The target is the poly-beta-1,6-N-acetyl-D-glucosamine N-deacetylase PgaB C-terminal domain-containing protein from Enterobacteriaceae.

Target sequence: MKADIFSRVAWQLRTRSGVNIYAWMPVLSWDLDPTLTRVKYLPTGEKKAQIHPEQYRRLSPFDDRVRAQVGMLYDDLAGHAAFDGILFHDDALLSDYEDASAAAIAAYQQAGFSGSLSEIRQNPEQFKQWTRFKSRALADFSVGLLKYFRT

Starting minibinder: GVKVKVFDLKYFRVIVIEEDDSAIIKVYDKETGKRVSQNAAPLYKPQIFMRKRKKGRKVLVVIENGKVKVYEGKDLENYFRENNIVVIPIFPQ

Here is the predicted structure of the unmutated complex.
């Protein structure tokens, strides 16, 4: 449905006139392999991280499988239809209480952050560096997705 | 240096924090005071983000030529019209 219907609609728009076709693409909020890591939210004082009930159900950008599968999805979509542009969804969001998934925790440790997310937030220097680390990871992922498109 | 820009619109407040060649873009719903979007983006790569809220309220964030621009309401629609853009959602919300 997704790739076939998009190709059909894009063809109809092109035959009408020279419009620029932009795909409005989720970055993280895909419904893919159900075993993929989802972004987890862990508020101060809570014991167990959980999927945020009011935000997009985002896949974790710290799970290598997520980046690979989203990349393949973008590559496949680019191969099915000629886009003129990409409009990203604003779902590449990590709050100060995210990502608390196991994949994210492992990534923080590998990057040299130690302690709980609460301890990181309470240390101004660590908090600043952690926020920049997350923002850079999201930006690098999003830029990587653009490589499948020619502009 | 770090540059902070504030776009105070009708339904949204957008705060853009630029450092080096990247930006963190925070979008707040003025009715609730809650942050409804935060994106990190490189300034050197053209990108467009759109947030849609209840009652059809939309905000468009455009990165081009190393600058962040923000549109809502008629300005947002004019941007699509002036650039002859038709948006096709993939997995609409």
């Amino acid at each position: 449905m997704k790739a076939d219907i998009f190709s059909r609609v894009a063809w109809q728009l092109r035959t009408r006139s020279g419009v620029n076709i932009y795909a409005w693409m989720p970055v993280l909020s895909w419904d893919l392999d159900p075993t993929l890591t989802r972004v987890k939210y862990l508020p101060t004082g809570e014991k167990k991280a959980q999927i945020h009930p009011e935000q997009y159900r985002r896949l974790s950008p710290f799970d290598d499988r997520v980046r690979a599968q989203v990349g393949m999805l973008y590559d496949d979509l680019a191969g099915h239809a000629a886009f003129d542009g990409i409009l990203f969804h604003d779902d590449a969001l990590l709050s100060d209480y995210e990502d608390a998934s196991a994949a994210a925790i492992a990534a923080y440790q590998q990057a040299g952050f130690s302690g709980s997310l609460s301890e990181i937030r309470q240390n101004p220097e660590q908090f600043k560096q952690w926020t920049r680390f997350k923002s850079r990871a999201l930006a690098d992922f999003s830029v990587g997705l653009l490589k499948y498109f020619r502009t | 240096g770090v540059k902070v820009k504030v776009f105070d619109l009708k339904y949204f407040r957008v705060i853009v924090i630029e450092e080096d060649d990247s930006a963190i873009i925070k979008v707040y719903d003025k009715e609730t005071g809650k942050r409804v979007s935060q994106n990190a983006a490189p300034l050197y790569k053209p990108q467009i983000f759109m947030r849609k809220r209840k009652k059809g309220r939309k905000v468009l964030v455009v990165i081009e030529n190393g600058k962040v621009k923000v549109y809502e309401g008629k300005d947002l629609e004019n941007y699509f019209r002036e650039n002859n853009i038709v948006v096709i959602p993939i997995f609409p919300q």

Nothing here is measured; every structure and every effect on binding is a computed prediction.

The first mutant changes binder Gln38 to Phe. The glutamine rests against target Leu93 and hydrogen-bonds to the backbone of Leu94. Predicted affinity after the mutation stands about level with that of the starting design, which remains the incumbent. The phenylalanine only grazes target Ala92, Leu93 and Leu94, suggesting that neither side chain contributes much.

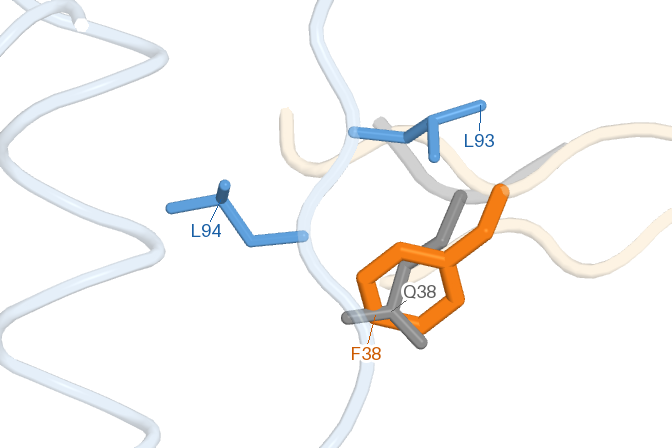
Gln38 to Phe beside target Leu93 and Leu94, with the old side chain gray, the new one orange and target residues blue. In every panel, a dashed line is a polar contact in that particular model; a bond that most other predictions lack is treated as absent in the text.

Next come binder Val87 to Trp, Ile88 to Asp and Gln93 to His together. Val87 touches target Trp24 and Leu87. Ile88 touches target Phe6, Val9 and Ile21 and pairs its backbone with Tyr22 and Trp24, while binder Gln93 has no stable partner. The mutant is annotated as strongly affinity-lowering in the prediction and is dropped. No reliable bound arrangement emerges. A bulky indole, or a short carboxylate among nonpolar groups, may disrupt the strand pairing, but the mutations cannot be judged separately.

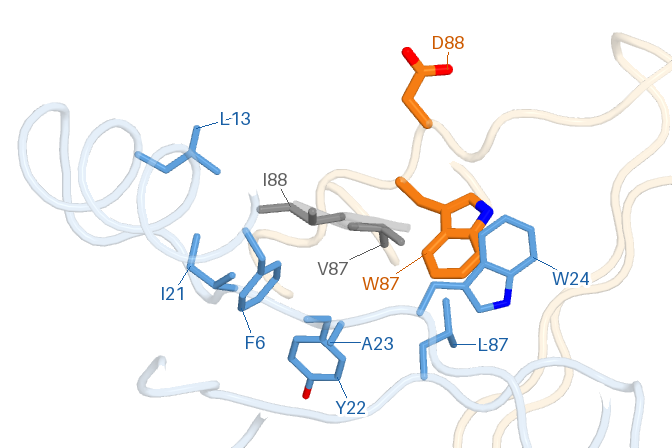
Ile88 to Asp and Val87 to Trp, overlaid on the incumbent's pose near target Phe6, Tyr22, Trp24 and Leu87.

Binder Pro42 to Tyr replaces a strand residue lying against Val143 on a target helix. What the mutation produces in the model is much tighter binding, and this mutant becomes the incumbent. Tyr42 lies against target Ala139 and Asp140 and hydrogen-bonds to Asp140. The ring probably covers more of the helix while offering its acidic residue a polar partner; removing proline may also suit the strand.

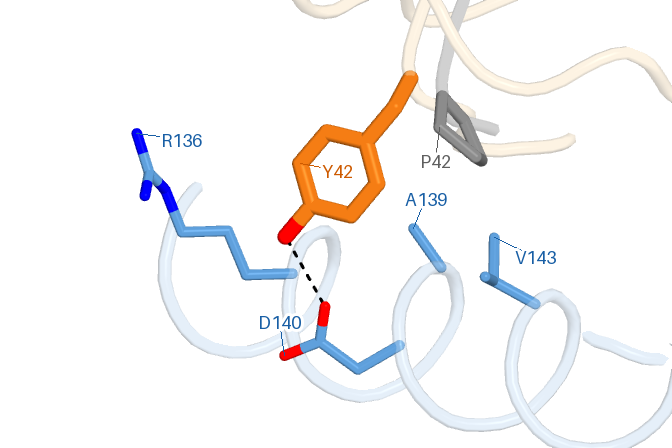
Pro42 to Tyr beside target Arg136, Ala139, Asp140 and Val143.

Binder Arg51 to Thr removes a side chain that hydrogen-bonds to target Tyr56 and forms a salt bridge with Asp90. This mutant is predicted to bind more tightly than the incumbent and replaces it. Thr51 simply touches target Asp90, and binder Ser37 loses its hydrogen bond to that residue. The contacts do not explain the gain. One possibility is reduced charge crowding beside binder Lys52 and Arg53.

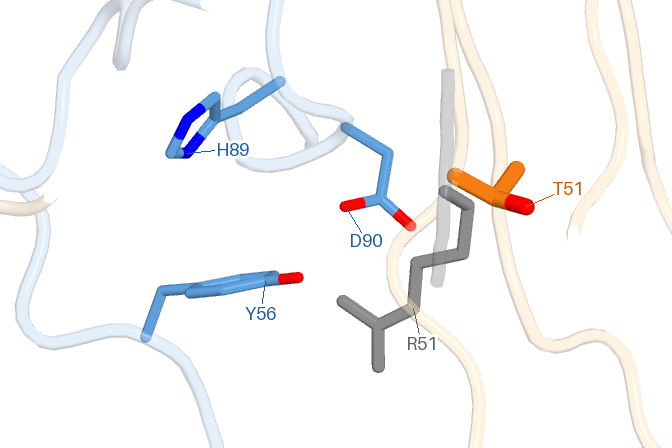
Arg51 to Thr near target Tyr56, His89 and Asp90.

Binder Asn84 to Ser alters a loop residue that touches target Val19 and hydrogen-bonds to the backbones of Gly18 and Asn20. Computed affinity seems about the same, so the incumbent stays. Of these contacts, serine keeps only the backbone bond to target Asn20, which suggests that the asparagine side chain is dispensable.

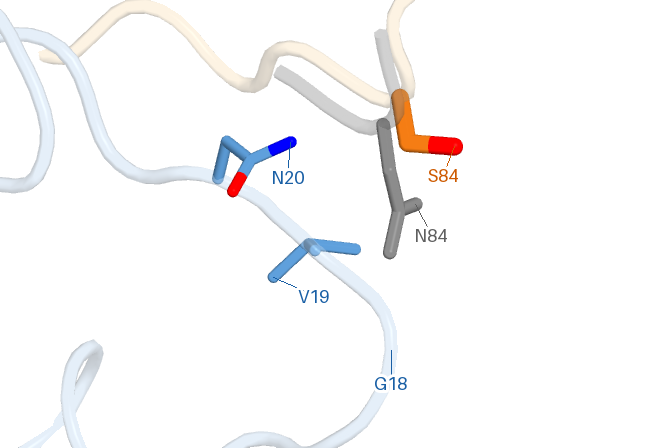
Asn84 to Ser beside target Gly18, Val19 and Asn20.

The next mutant combines binder Glu19 to Tyr, Lys45 to Gly and Glu64 to Lys. Glu19 forms a salt bridge with target Arg132, Lys45 leans on target Val143, and Glu64 makes no lasting contact. Binding-wise, the mutant is predicted to be impaired, and it is set aside. None of the new residues engages the target consistently. Losing the charge pair or the lysine's packing could account for the decline, though neither is tested alone.

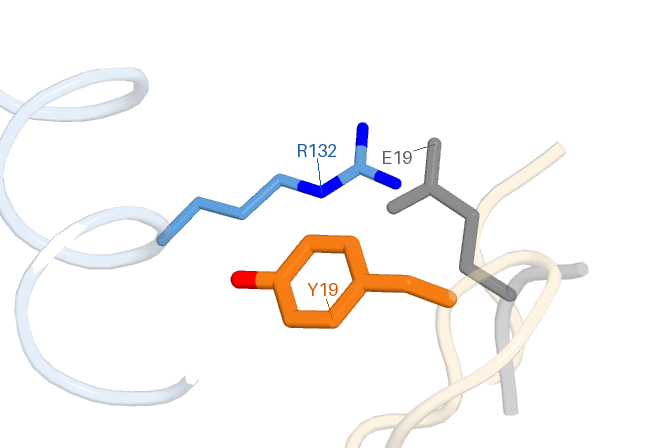
Glu19 to Tyr with target Arg132.

Binder Ser22 to Leu enlarges a residue that only brushes target Arg136. Modelled affinity after the mutation stands above that of the incumbent, and Leu22 is carried forward. The leucine now rests against target Arg136, plausibly using the hydrocarbon stretch of the arginine as a nonpolar surface that serine can hardly reach.

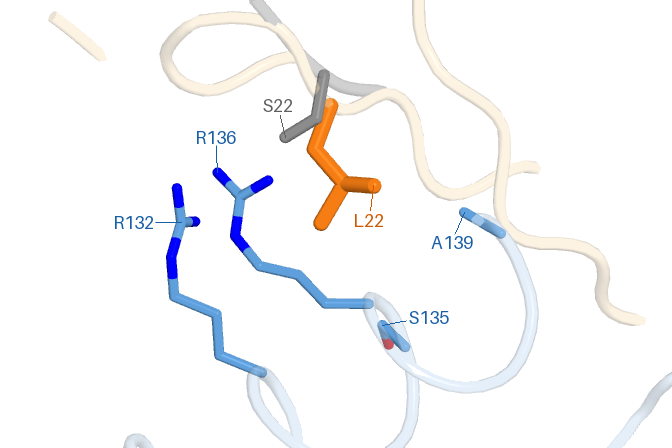
Ser22 to Leu near target Arg132, Ser135, Arg136 and Ala139.

Binder Tyr42 to Pro restores the starting residue. Here the tyrosine touches target Ala139, Asp140 and Val143 and hydrogen-bonds to Asp140. The reversion is annotated as affinity-lowering by prediction, so Tyr42 stays. Proline still meets target Ala139 and Val143 but loses Asp140. New packing elsewhere apparently fails to compensate, supporting the value of the tyrosine's reach and hydrogen bond.

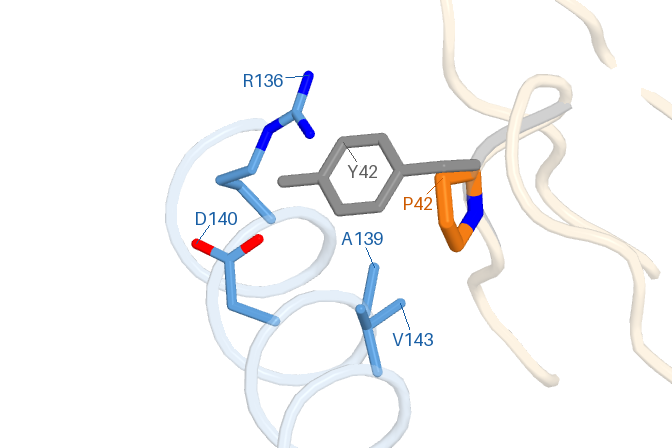
Tyr42 to Pro beside target Arg136, Ala139, Asp140 and Val143.

Binder Arg35 to Leu, Thr51 to Leu and Ile85 to Val arrive together. Arg35 skims target Ser95, Thr51 touches target Asp90, and Ile85 sits against target Tyr22. What the combination produces is tighter predicted binding, making it the incumbent. Leu35 has no regular target partner, while Leu51 and Val85 keep those of their predecessors. Binder Asn39 gains packing against target Asp90, and binder Arg53 a hydrogen bond to target Tyr56. Rearrangement around position 51 may help, but no single mutation can take the credit.

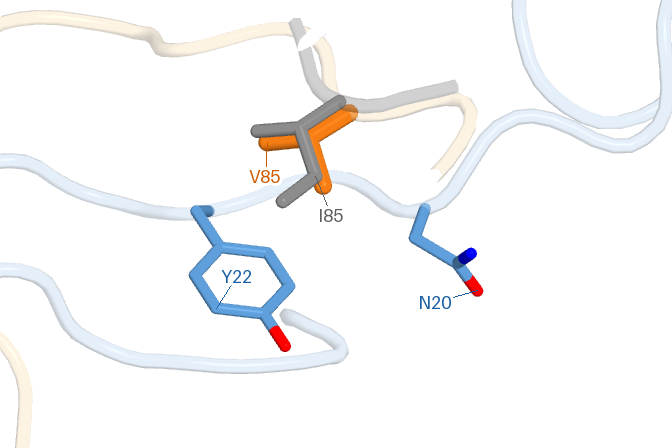
Ile85 to Val near target Asn20 and Tyr22.

Binder Ile88 to Arg puts a charge on a residue that touches target Phe6 and Phe83 and pairs with the backbones of Tyr22 and Trp24. This mutant is expected to bind about as tightly as the incumbent, which is retained. Arginine preserves the pairing and the contact with target Phe83 but loses Phe6. Its long, flexible stem may supply packing while holding the charge clear, something the earlier aspartate could not readily do.

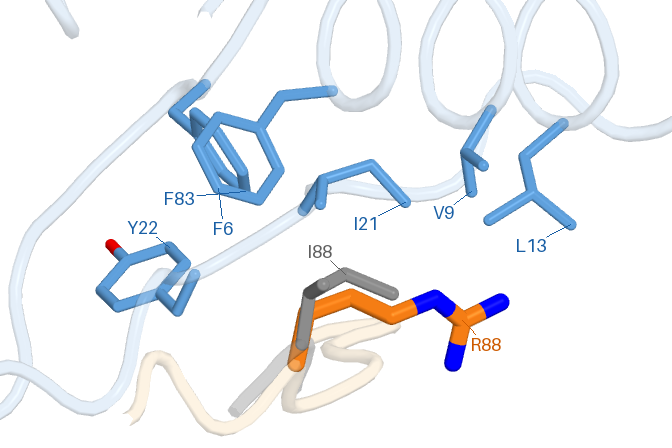
Ile88 to Arg among target Phe6, Val9, Leu13, Ile21, Tyr22 and Phe83.

Binder Gln47 to Thr shortens a strand residue resting on target Phe88. Seemingly, predicted affinity is about the same as the incumbent's, and Gln47 stays. Threonine makes only glancing contact with target Phe88, Val143 and Leu146, so close packing here appears to matter little.

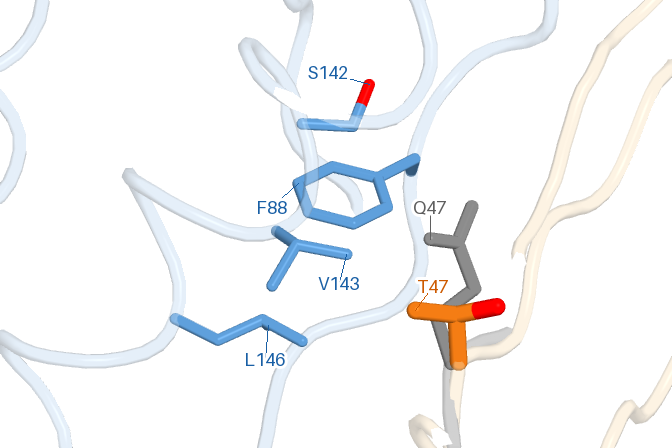
Gln47 to Thr near target Phe88, Ser142, Val143 and Leu146.

Binder Leu51 to Lys places a positive charge where leucine touches target Asp90. Binding-wise, the mutant is impaired in the model, and Leu51 is kept. Lysine forms a salt bridge with target Asp90 and a hydrogen bond to Tyr56, while binder Arg53 loses those same interactions. It probably just displaces a neighbor already doing the job. As with Arg51, an attractive-looking charge pair fares worse than an uncharged side chain.

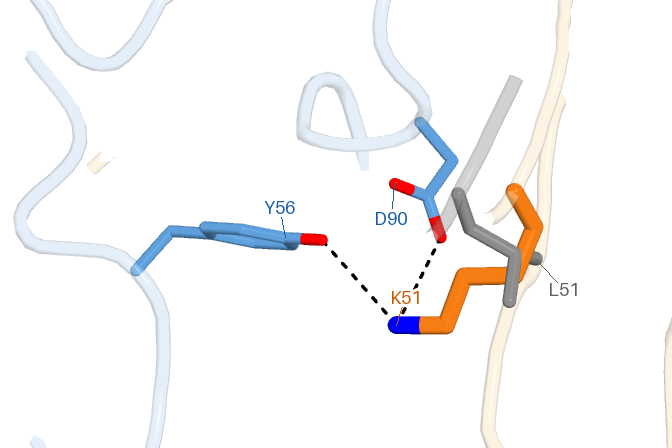
Leu51 to Lys with target Tyr56 and Asp90.

Binder Asn84 to Met revisits the loop residue that touches target Val19 and bonds to the backbones of Gly18 and Asn20. Computed affinity after the mutation stands roughly level with that of the incumbent, which holds its place. Like serine, methionine retains only the backbone bond to target Asn20, again implying that side-chain identity is secondary here.

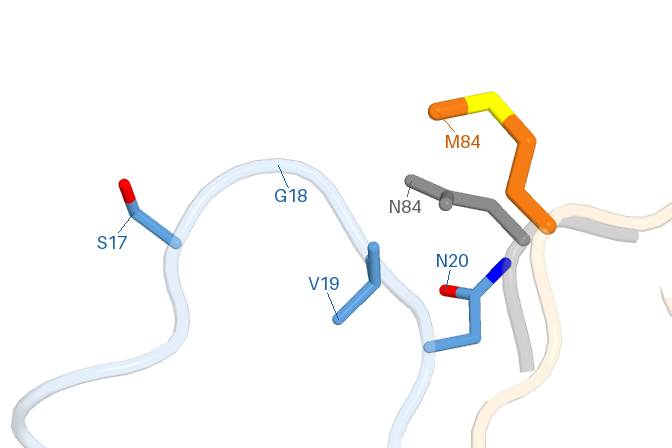
Asn84 to Met beside target Ser17, Gly18, Val19 and Asn20.

Another mutant joins binder Leu22 to Tyr, Met50 to Arg and Ile90 to Trp. In the incumbent, Leu22 lightly brushes target Ser135, Arg136 and Ala139. Met50 lies against target Trp24 and Leu87, with backbone hydrogen bonds to Trp24 and Phe88. Ile90 nestles among target Phe6, Ala23, Met25 and Leu77 and pairs with the Trp24 backbone. The prediction annotates this mutant as sharply affinity-lowering, and it is discarded. Tyr22 meets target Arg136, Arg50 loses target Trp24, and Trp90 loses target Ala23. Binder Ser37, Asn39 and Lys52 also shed interactions. Charge in a nonpolar site or crowding by the indole could be responsible, but their effects are not separated.

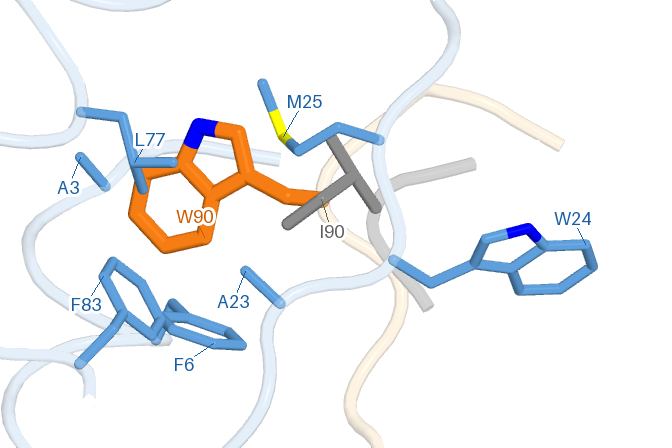
Ile90 to Trp among target Phe6, Ala23, Trp24, Met25 and Leu77.

Binder Val85 to Met lengthens a side chain resting on target Tyr22. What it produces is essentially unaltered predicted binding, so Val85 stays. Methionine meets the same ring, and binder Pro92 and Gln93 pick up contacts with target Pro26 and Asp31, respectively, without evident benefit. The site seems to accept nonpolar side chains of different shapes.

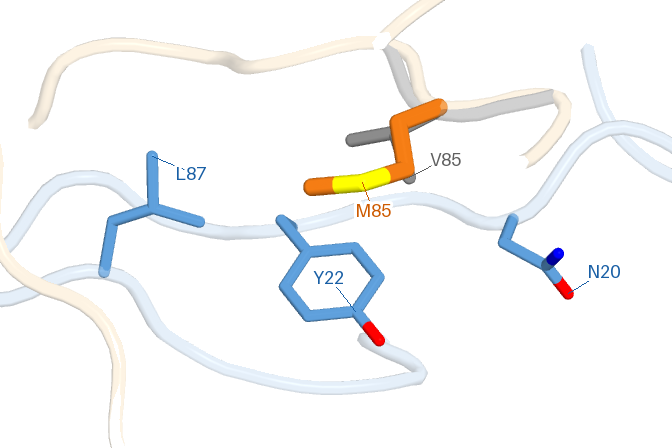
Val85 to Met near target Asn20, Tyr22 and Leu87.

The best design overall carries Ser22 to Leu, Arg35 to Leu, Pro42 to Tyr, Arg51 to Leu and Ile85 to Val. Its interface is confidently modelled, and it is predicted to bind far better than the start.

Final sequence: GVKVKVFDLKYFRVIVIEEDDLAIIKVYDKETGKLVSQNAAYLYKPQIFMLKRKKGRKVLVVIENGKVKVYEGKDLENYFRENNVVVIPIFPQ

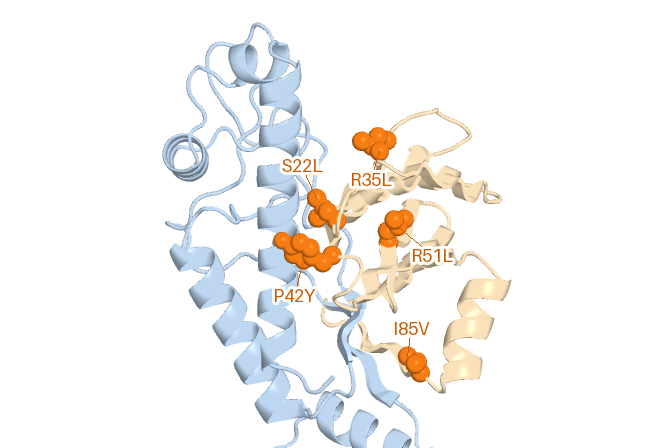
The final complex, with the target pale blue, the binder pale orange and side chains that differ from the start as orange spheres.

The predictions favor a binder that pairs its backbone with the target's strands: binder Ile48 and Met50 with target Phe88, and binder positions 84, 86, 88 and 90 along target Asn20, Tyr22 and Trp24. Medium-sized nonpolar side chains at binder positions 48, 50 and 85 to 90 cover the neighboring surface, although 88 tolerates arginine. Against the target helix, the favored binder residues are tyrosine at 42 for Asp140, leucine at 22 near Arg136, and probably an acid at 19 for Arg132. Binder position 51 does best uncharged, leaving Arg53 to engage target Tyr56 and Asp90.

On the binder, the predictions disfavor proline at 42 and lysine or arginine at 51. Tryptophan at 87 or 90, aspartate at 88 and arginine at 50 warrant caution, though each is seen only in combination. The single substitutions at 38, 47, 84 and 85 make little predicted difference.